The target is a RelE/ParE family toxin from a type II toxin-antitoxin system of Bacteroidota. Its binding site spans an N-terminal strand and the neighbouring helices.

Target sequence: MKREVVITPLAFYEIENLFEFLVLKWNHKVKTKFSNKLNDIINLIADDPEMFPVSNKSRRIRKCVISKQSILFYKFNDKHIVILSLFDTRQDPNKINKIK

Starting nanobody: QVQLVESGGGSVQAGGSLRLSCAASGSLSDFNAVGWFRQAPGKEREGVAALRTRDGSAYYANSVKGRFTVSLDNAKNTVYLQMNSLKPEDTALYYCAASPFFFGGRWYFGYYGYWGQGTQVTVSA

All structures and binding effects here are computed, and none of these binders has been made or assayed. Numbering runs sequentially along each chain, not by an antibody scheme.

At the start, the binder's CDR3 reaches target residues including V5, I7, I15, L38 and I42, while CDR1 and CDR2 meet the helix bearing K31, S35 and D40.

What do F to V at position 101 and F to T at position 102 do in the binder's CDR3?

Prediction: The variant is expected to be a weaker binder. F101 had rested against target I7, I15 and L38, and the backbone of F102 had hydrogen-bonded to target N39 and N43. Now no reliable pose emerges. Valine may be too short for that hydrophobic patch, but either substitution could be responsible.

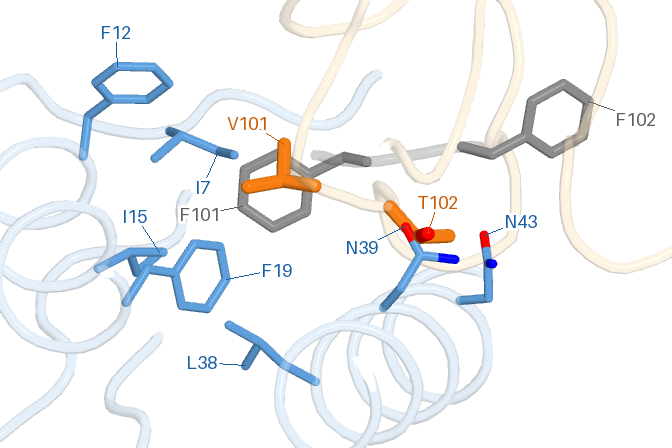
F to V at 101 and F to T at 102, overlaid on the earlier pose, with old side chains gray, new ones orange and target residues, including I7, I15 and N39, blue. The close-ups each come from a single predicted structure, whose polar contacts are dashed; some don't hold up in repeat predictions, and the text doesn't count them.

What if F to T at position 102 accompanies Y to G at position 114, also in CDR3?

Prediction: Predicted affinity decreases. Y114 had only grazed target E16, yet the variant cannot be placed with confidence. Threonine is common to both rounds and therefore suspect, though glycine could also loosen the loop.

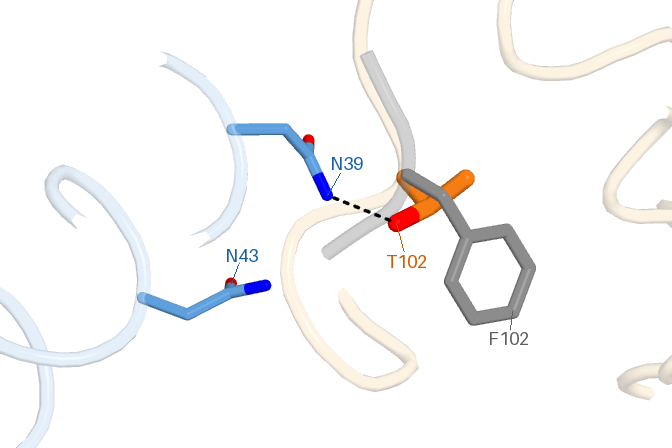
F to T at 102, with target N39 and N43.

How does F to Y at position 102 fare alone?

Prediction: Predicted binding is about the same. The hydrogen bonds to target N39 and N43 come from the backbone and persist with tyrosine.

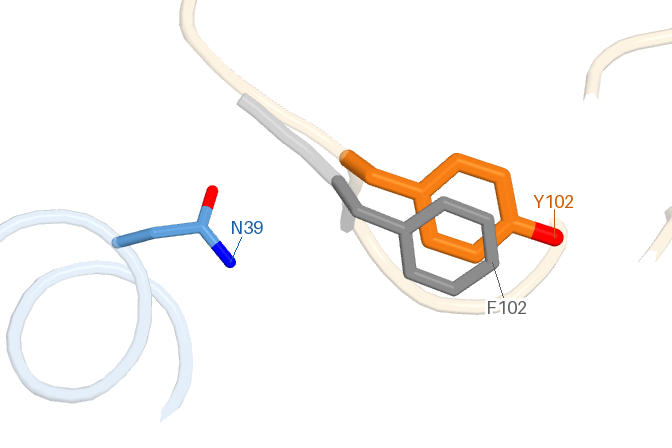
F to Y at 102, beside target N39.

What follows from Y to P at position 114?

Prediction: The variant comes out level in the prediction. Proline makes no lasting target contact, and binder N32 loses its hydrogen bond to target S35, apparently at little cost.

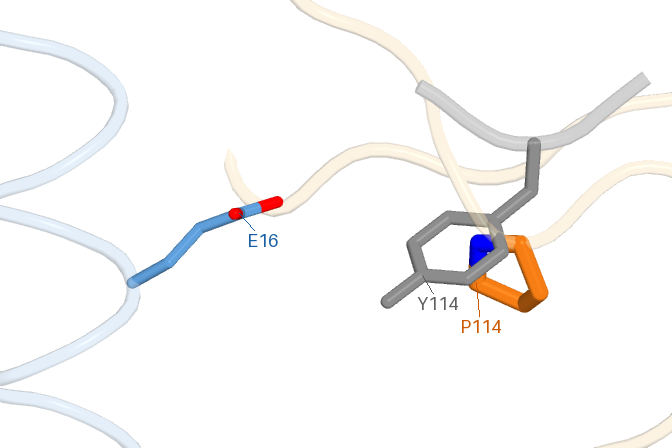
Y to P at 114, with target E16.

What does F to Q at position 103 do in CDR3?

Prediction: Predicted binding is weaker. F103 had lain against target V5, I42 and N43, and with glutamine the pose becomes uncertain. A flexible amide probably covers this largely nonpolar surface poorly.

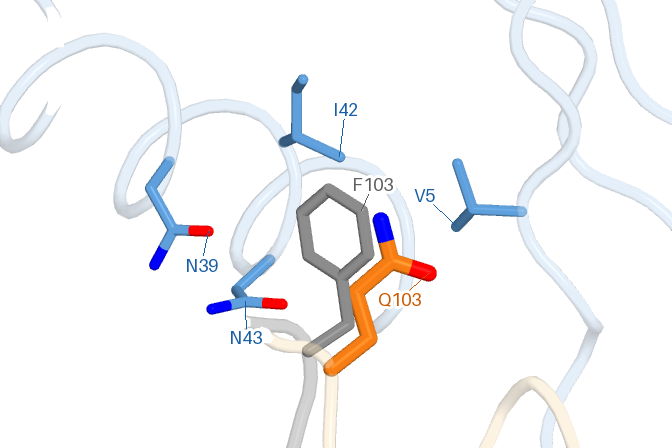
F to Q at 103, with target V5, I42 and N43.

In CDR1, what comes of N to H at position 32?

Prediction: Predicted affinity is essentially unchanged, so the start remains the best design so far. Histidine contacts target S35, N36 and N39, and hydrogen-bonds to N36 instead of S35, seemingly an even trade.

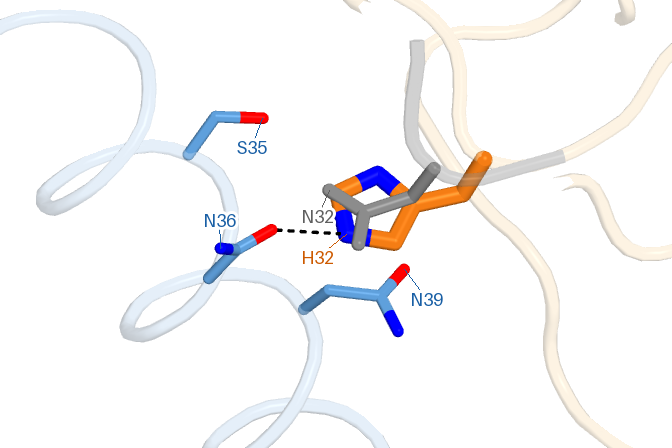
N to H at 32, with target S35, N36 and N39.

How do P to F at position 100 and Y to T at position 111 act together in CDR3?

Prediction: This variant comes out far ahead in the prediction, and both substitutions are kept. Proline had only skimmed the target, whereas F100 lies against its helix at F12, I15, E16 and F19. T111 settles onto target V5 and I7, which tyrosine had merely brushed. Binder G110 gains a backbone-to-backbone hydrogen bond with target I7, Y108 meets target V5, and N32 bonds to target N39. In exchange, F103 leaves V5 and R106 loses its bond to the backbone of target R3. Plausibly the new ring buries hydrophobic surface while the smaller threonine lets the loop approach the strand, but their shares cannot be separated.

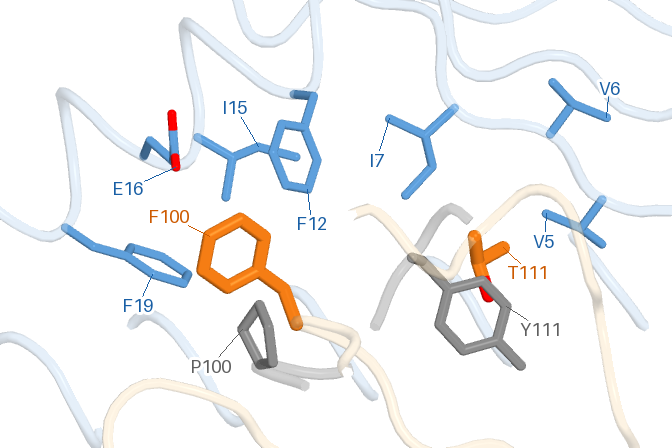
P to F at 100 and Y to T at 111, with target V5, I7, F12, I15, E16 and F19.

What about F to S at position 101 with G to F at position 110?

Prediction: A much weaker binder is expected. F101 had nestled among target I7, I15, L38, N39 and I42, with G110 bonded to I7, and no dependable pose remains. Serine may leave the patch uncovered, and a ring at 110 may crowd the strand.

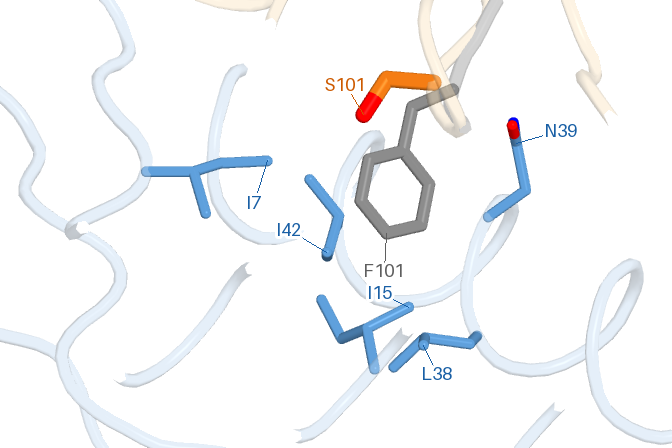
F to S at 101, overlaid on the earlier pose, with target I7, I15, L38 and I42.

What results from N to V at position 32 with Y to F at position 114?

Prediction: The pair comes out behind in the prediction. Valine cannot make asparagine's hydrogen bonds to target S35 and N39. Y114 had come to touch target F12 and bond to E16, while phenylalanine only grazes E16. Binder F100 also loses target I15, and F102 its bond to target N43. The missing polar groups are a likely cause, though neither is tested alone.

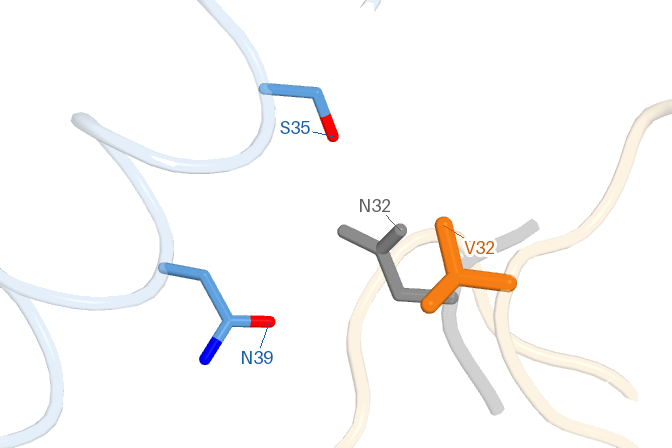
N to V at 32, with target S35 and N39.

How does the design respond to Y to N at position 108 in CDR3?

Prediction: Predicted affinity decreases. Tyrosine had covered target E4 and V5, whereas asparagine hydrogen-bonds to the V5 backbone. Binder F103 regains V5, but N32 and F102 lose their bonds to target N39 and N43, respectively. The new bond apparently cannot replace the ring's broad contact.

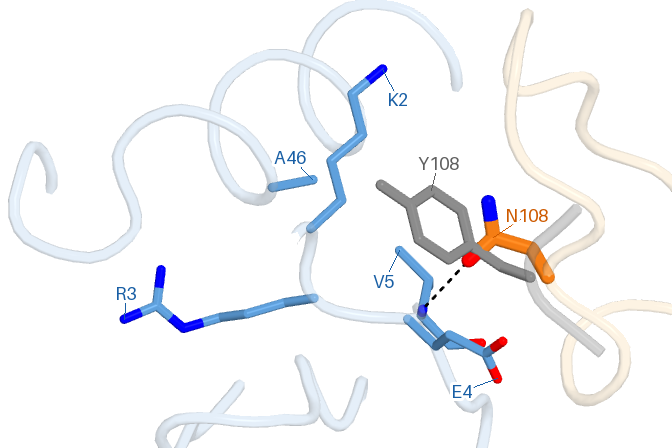
Y to N at 108, with target E4 and V5.

What does F to H at position 101 do alone?

Prediction: Predicted binding is far weaker. The ring's contacts around target I7, I15, L38 and I42 give way to an uncertain pose. Histidine is aromatic but smaller and more polar, which suggests that this patch needs hydrophobic bulk.

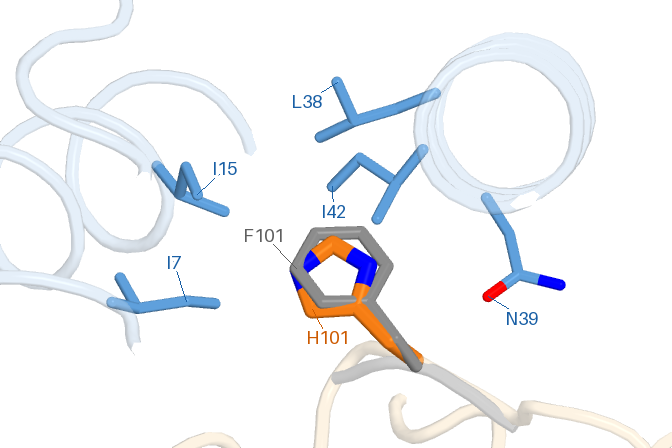
F to H at 101, with target I7, I15, L38 and I42.

With F100 and T111 present, what does F to Y at position 102 do?

Prediction: Predicted affinity again holds steady. The backbone still bonds to target N39 and N43, and the hydroxyl adds no contact.

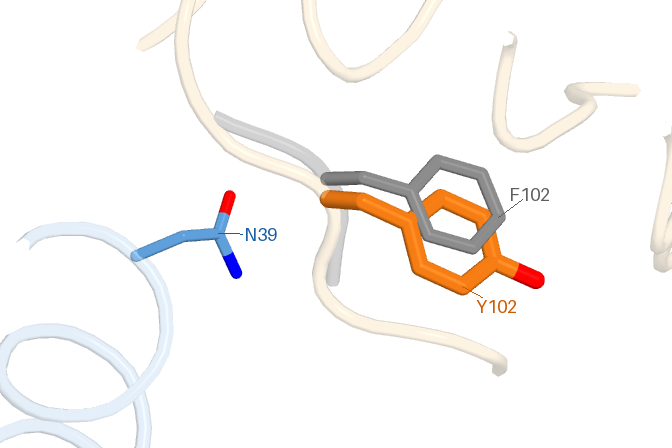
F to Y at 102, near target N39.

And F to N at position 102?

Prediction: The variant is expected to bind about equally well. The same backbone bonds survive without a ring. Binder R54 gains contact with target N36, while N32 loses its bond to target N39.

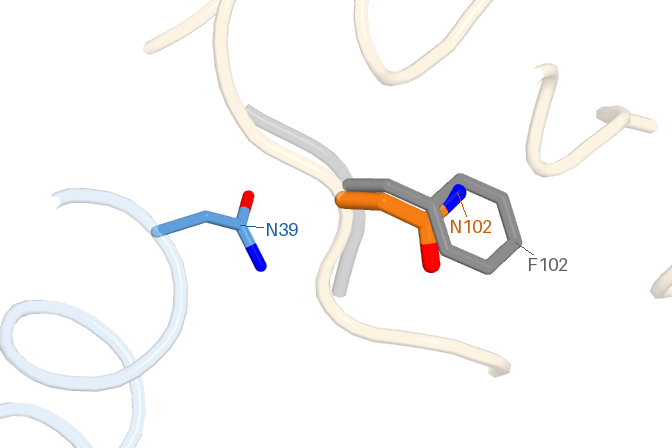
F to N at 102, with target N39.

What of F to S at position 102?

Prediction: Predicted affinity increases, and S102 joins the best design so far. The contacts do not explain why: the backbone bonds to target N39 and N43 remain, and binder N32 loses its bond to N39.

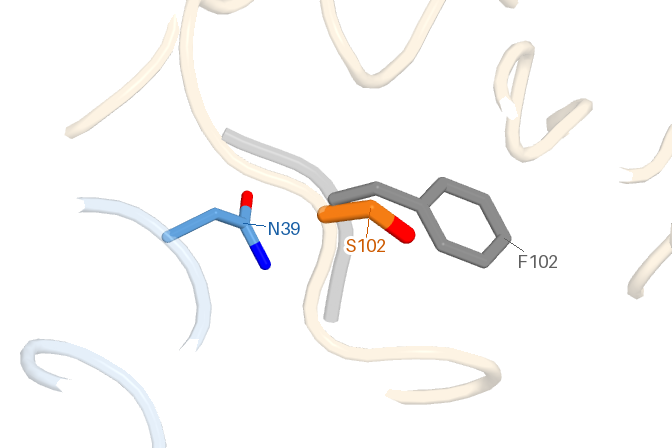
F to S at 102, with target N39.

What is the effect of F to Y at position 103?

Prediction: The variant falls far behind in the prediction. Phenylalanine had contacted target I42, N43 and A46. Tyrosine keeps N43 and hydrogen-bonds to target D47, but gives up I42 and A46. Binder R106 also moves against target K2, another positive charge. Lost hydrophobic contact and repulsion probably outweigh the new bond.

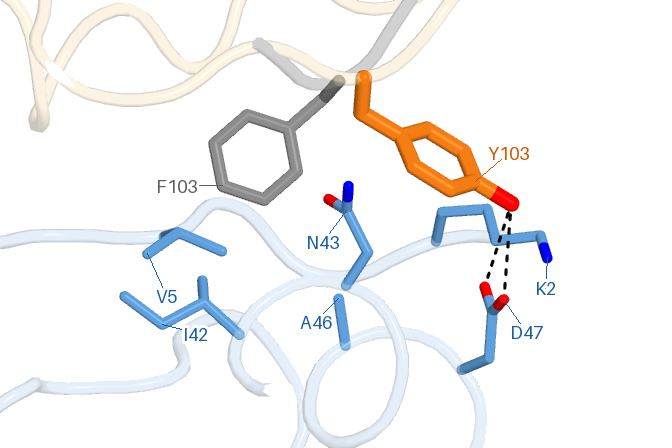
F to Y at 103, with target K2, I42, N43, A46 and D47.

How does Y to P at position 114 fare in the current design?

Prediction: Predicted binding hardly changes. Proline gives up tyrosine's contact with target F12 and its bond to E16. Binder T111 loses target I7, while D30 gains target F19. Y114 thus seems dispensable, hinting that valine at 32 was the costlier half of its earlier pair.

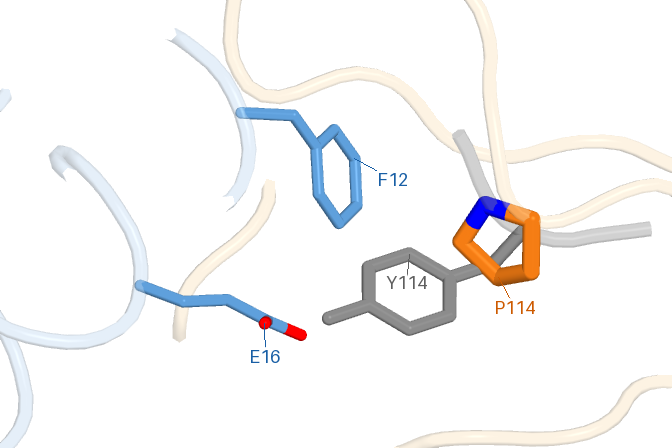
Y to P at 114, with target F12 and E16.

What happens with G to Y at position 113 in CDR3?

Prediction: This is expected to be a stronger binder, and the substitution is kept. Glycine had scarcely reached target F12. Tyrosine lies against target I7, P9 and F12 and hydrogen-bonds to the backbone of I7 and T8, while binder N32 regains its bond to target N39. A ring tipped with a hydroxyl seems well suited to nonpolar side chains beside exposed backbone.

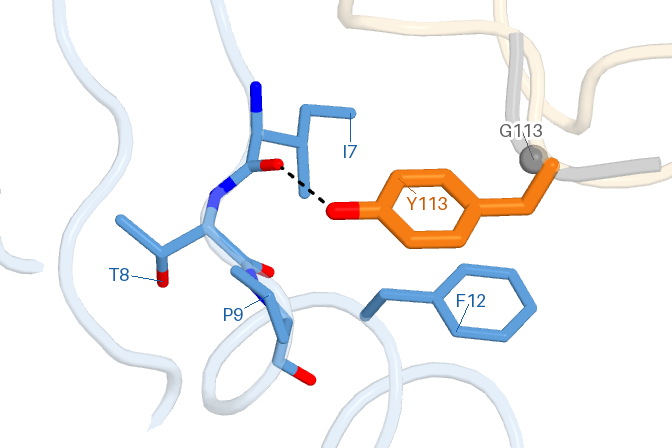
G to Y at 113, with target I7, T8, P9 and F12.

The best design overall carries F100, S102, T111 and Y113. It comes out far ahead of the start in the prediction, with a confidently modelled interface.

Final sequence: QVQLVESGGGSVQAGGSLRLSCAASGSLSDFNAVGWFRQAPGKEREGVAALRTRDGSAYYANSVKGRFTVSLDNAKNTVYLQMNSLKPEDTALYYCAASFFSFGGRWYFGTYYYWGQGTQVTVSA

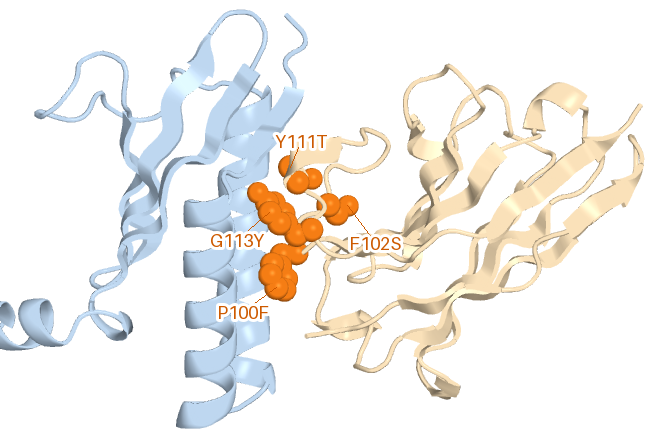
The final complex, with the target pale blue, the binder pale orange and side chains that differ from the start as orange spheres.

Against this target, the predictions favor a CDR3 that covers the hydrophobic surface between strand and helices with aromatic rings. They favor phenylalanine at 101 for target I7, I15 and L38, phenylalanine at 103 for target I42 and A46, and tyrosines at 108 and 113 along the strand and just beyond it. F100 and T111 are favored as a pair, with G110 bonding to the strand's backbone.

Position 102 binds through its backbone and does best with serine, although phenylalanine, tyrosine and asparagine are tolerated. Position 114 accepts proline, while 32 appears to prefer a side chain that can hydrogen-bond. Binder D30, R54 and R106 form modelled salt bridges with target K31, D40 and D47, respectively, but are never varied.

The predictions argue against more polar residues at 101 or 103, even close relatives such as histidine at 101 or tyrosine at 103, and against asparagine at 108. Threonine at 102, valine at 32 and phenylalanine at 110 also merit caution, though each appears only alongside another substitution.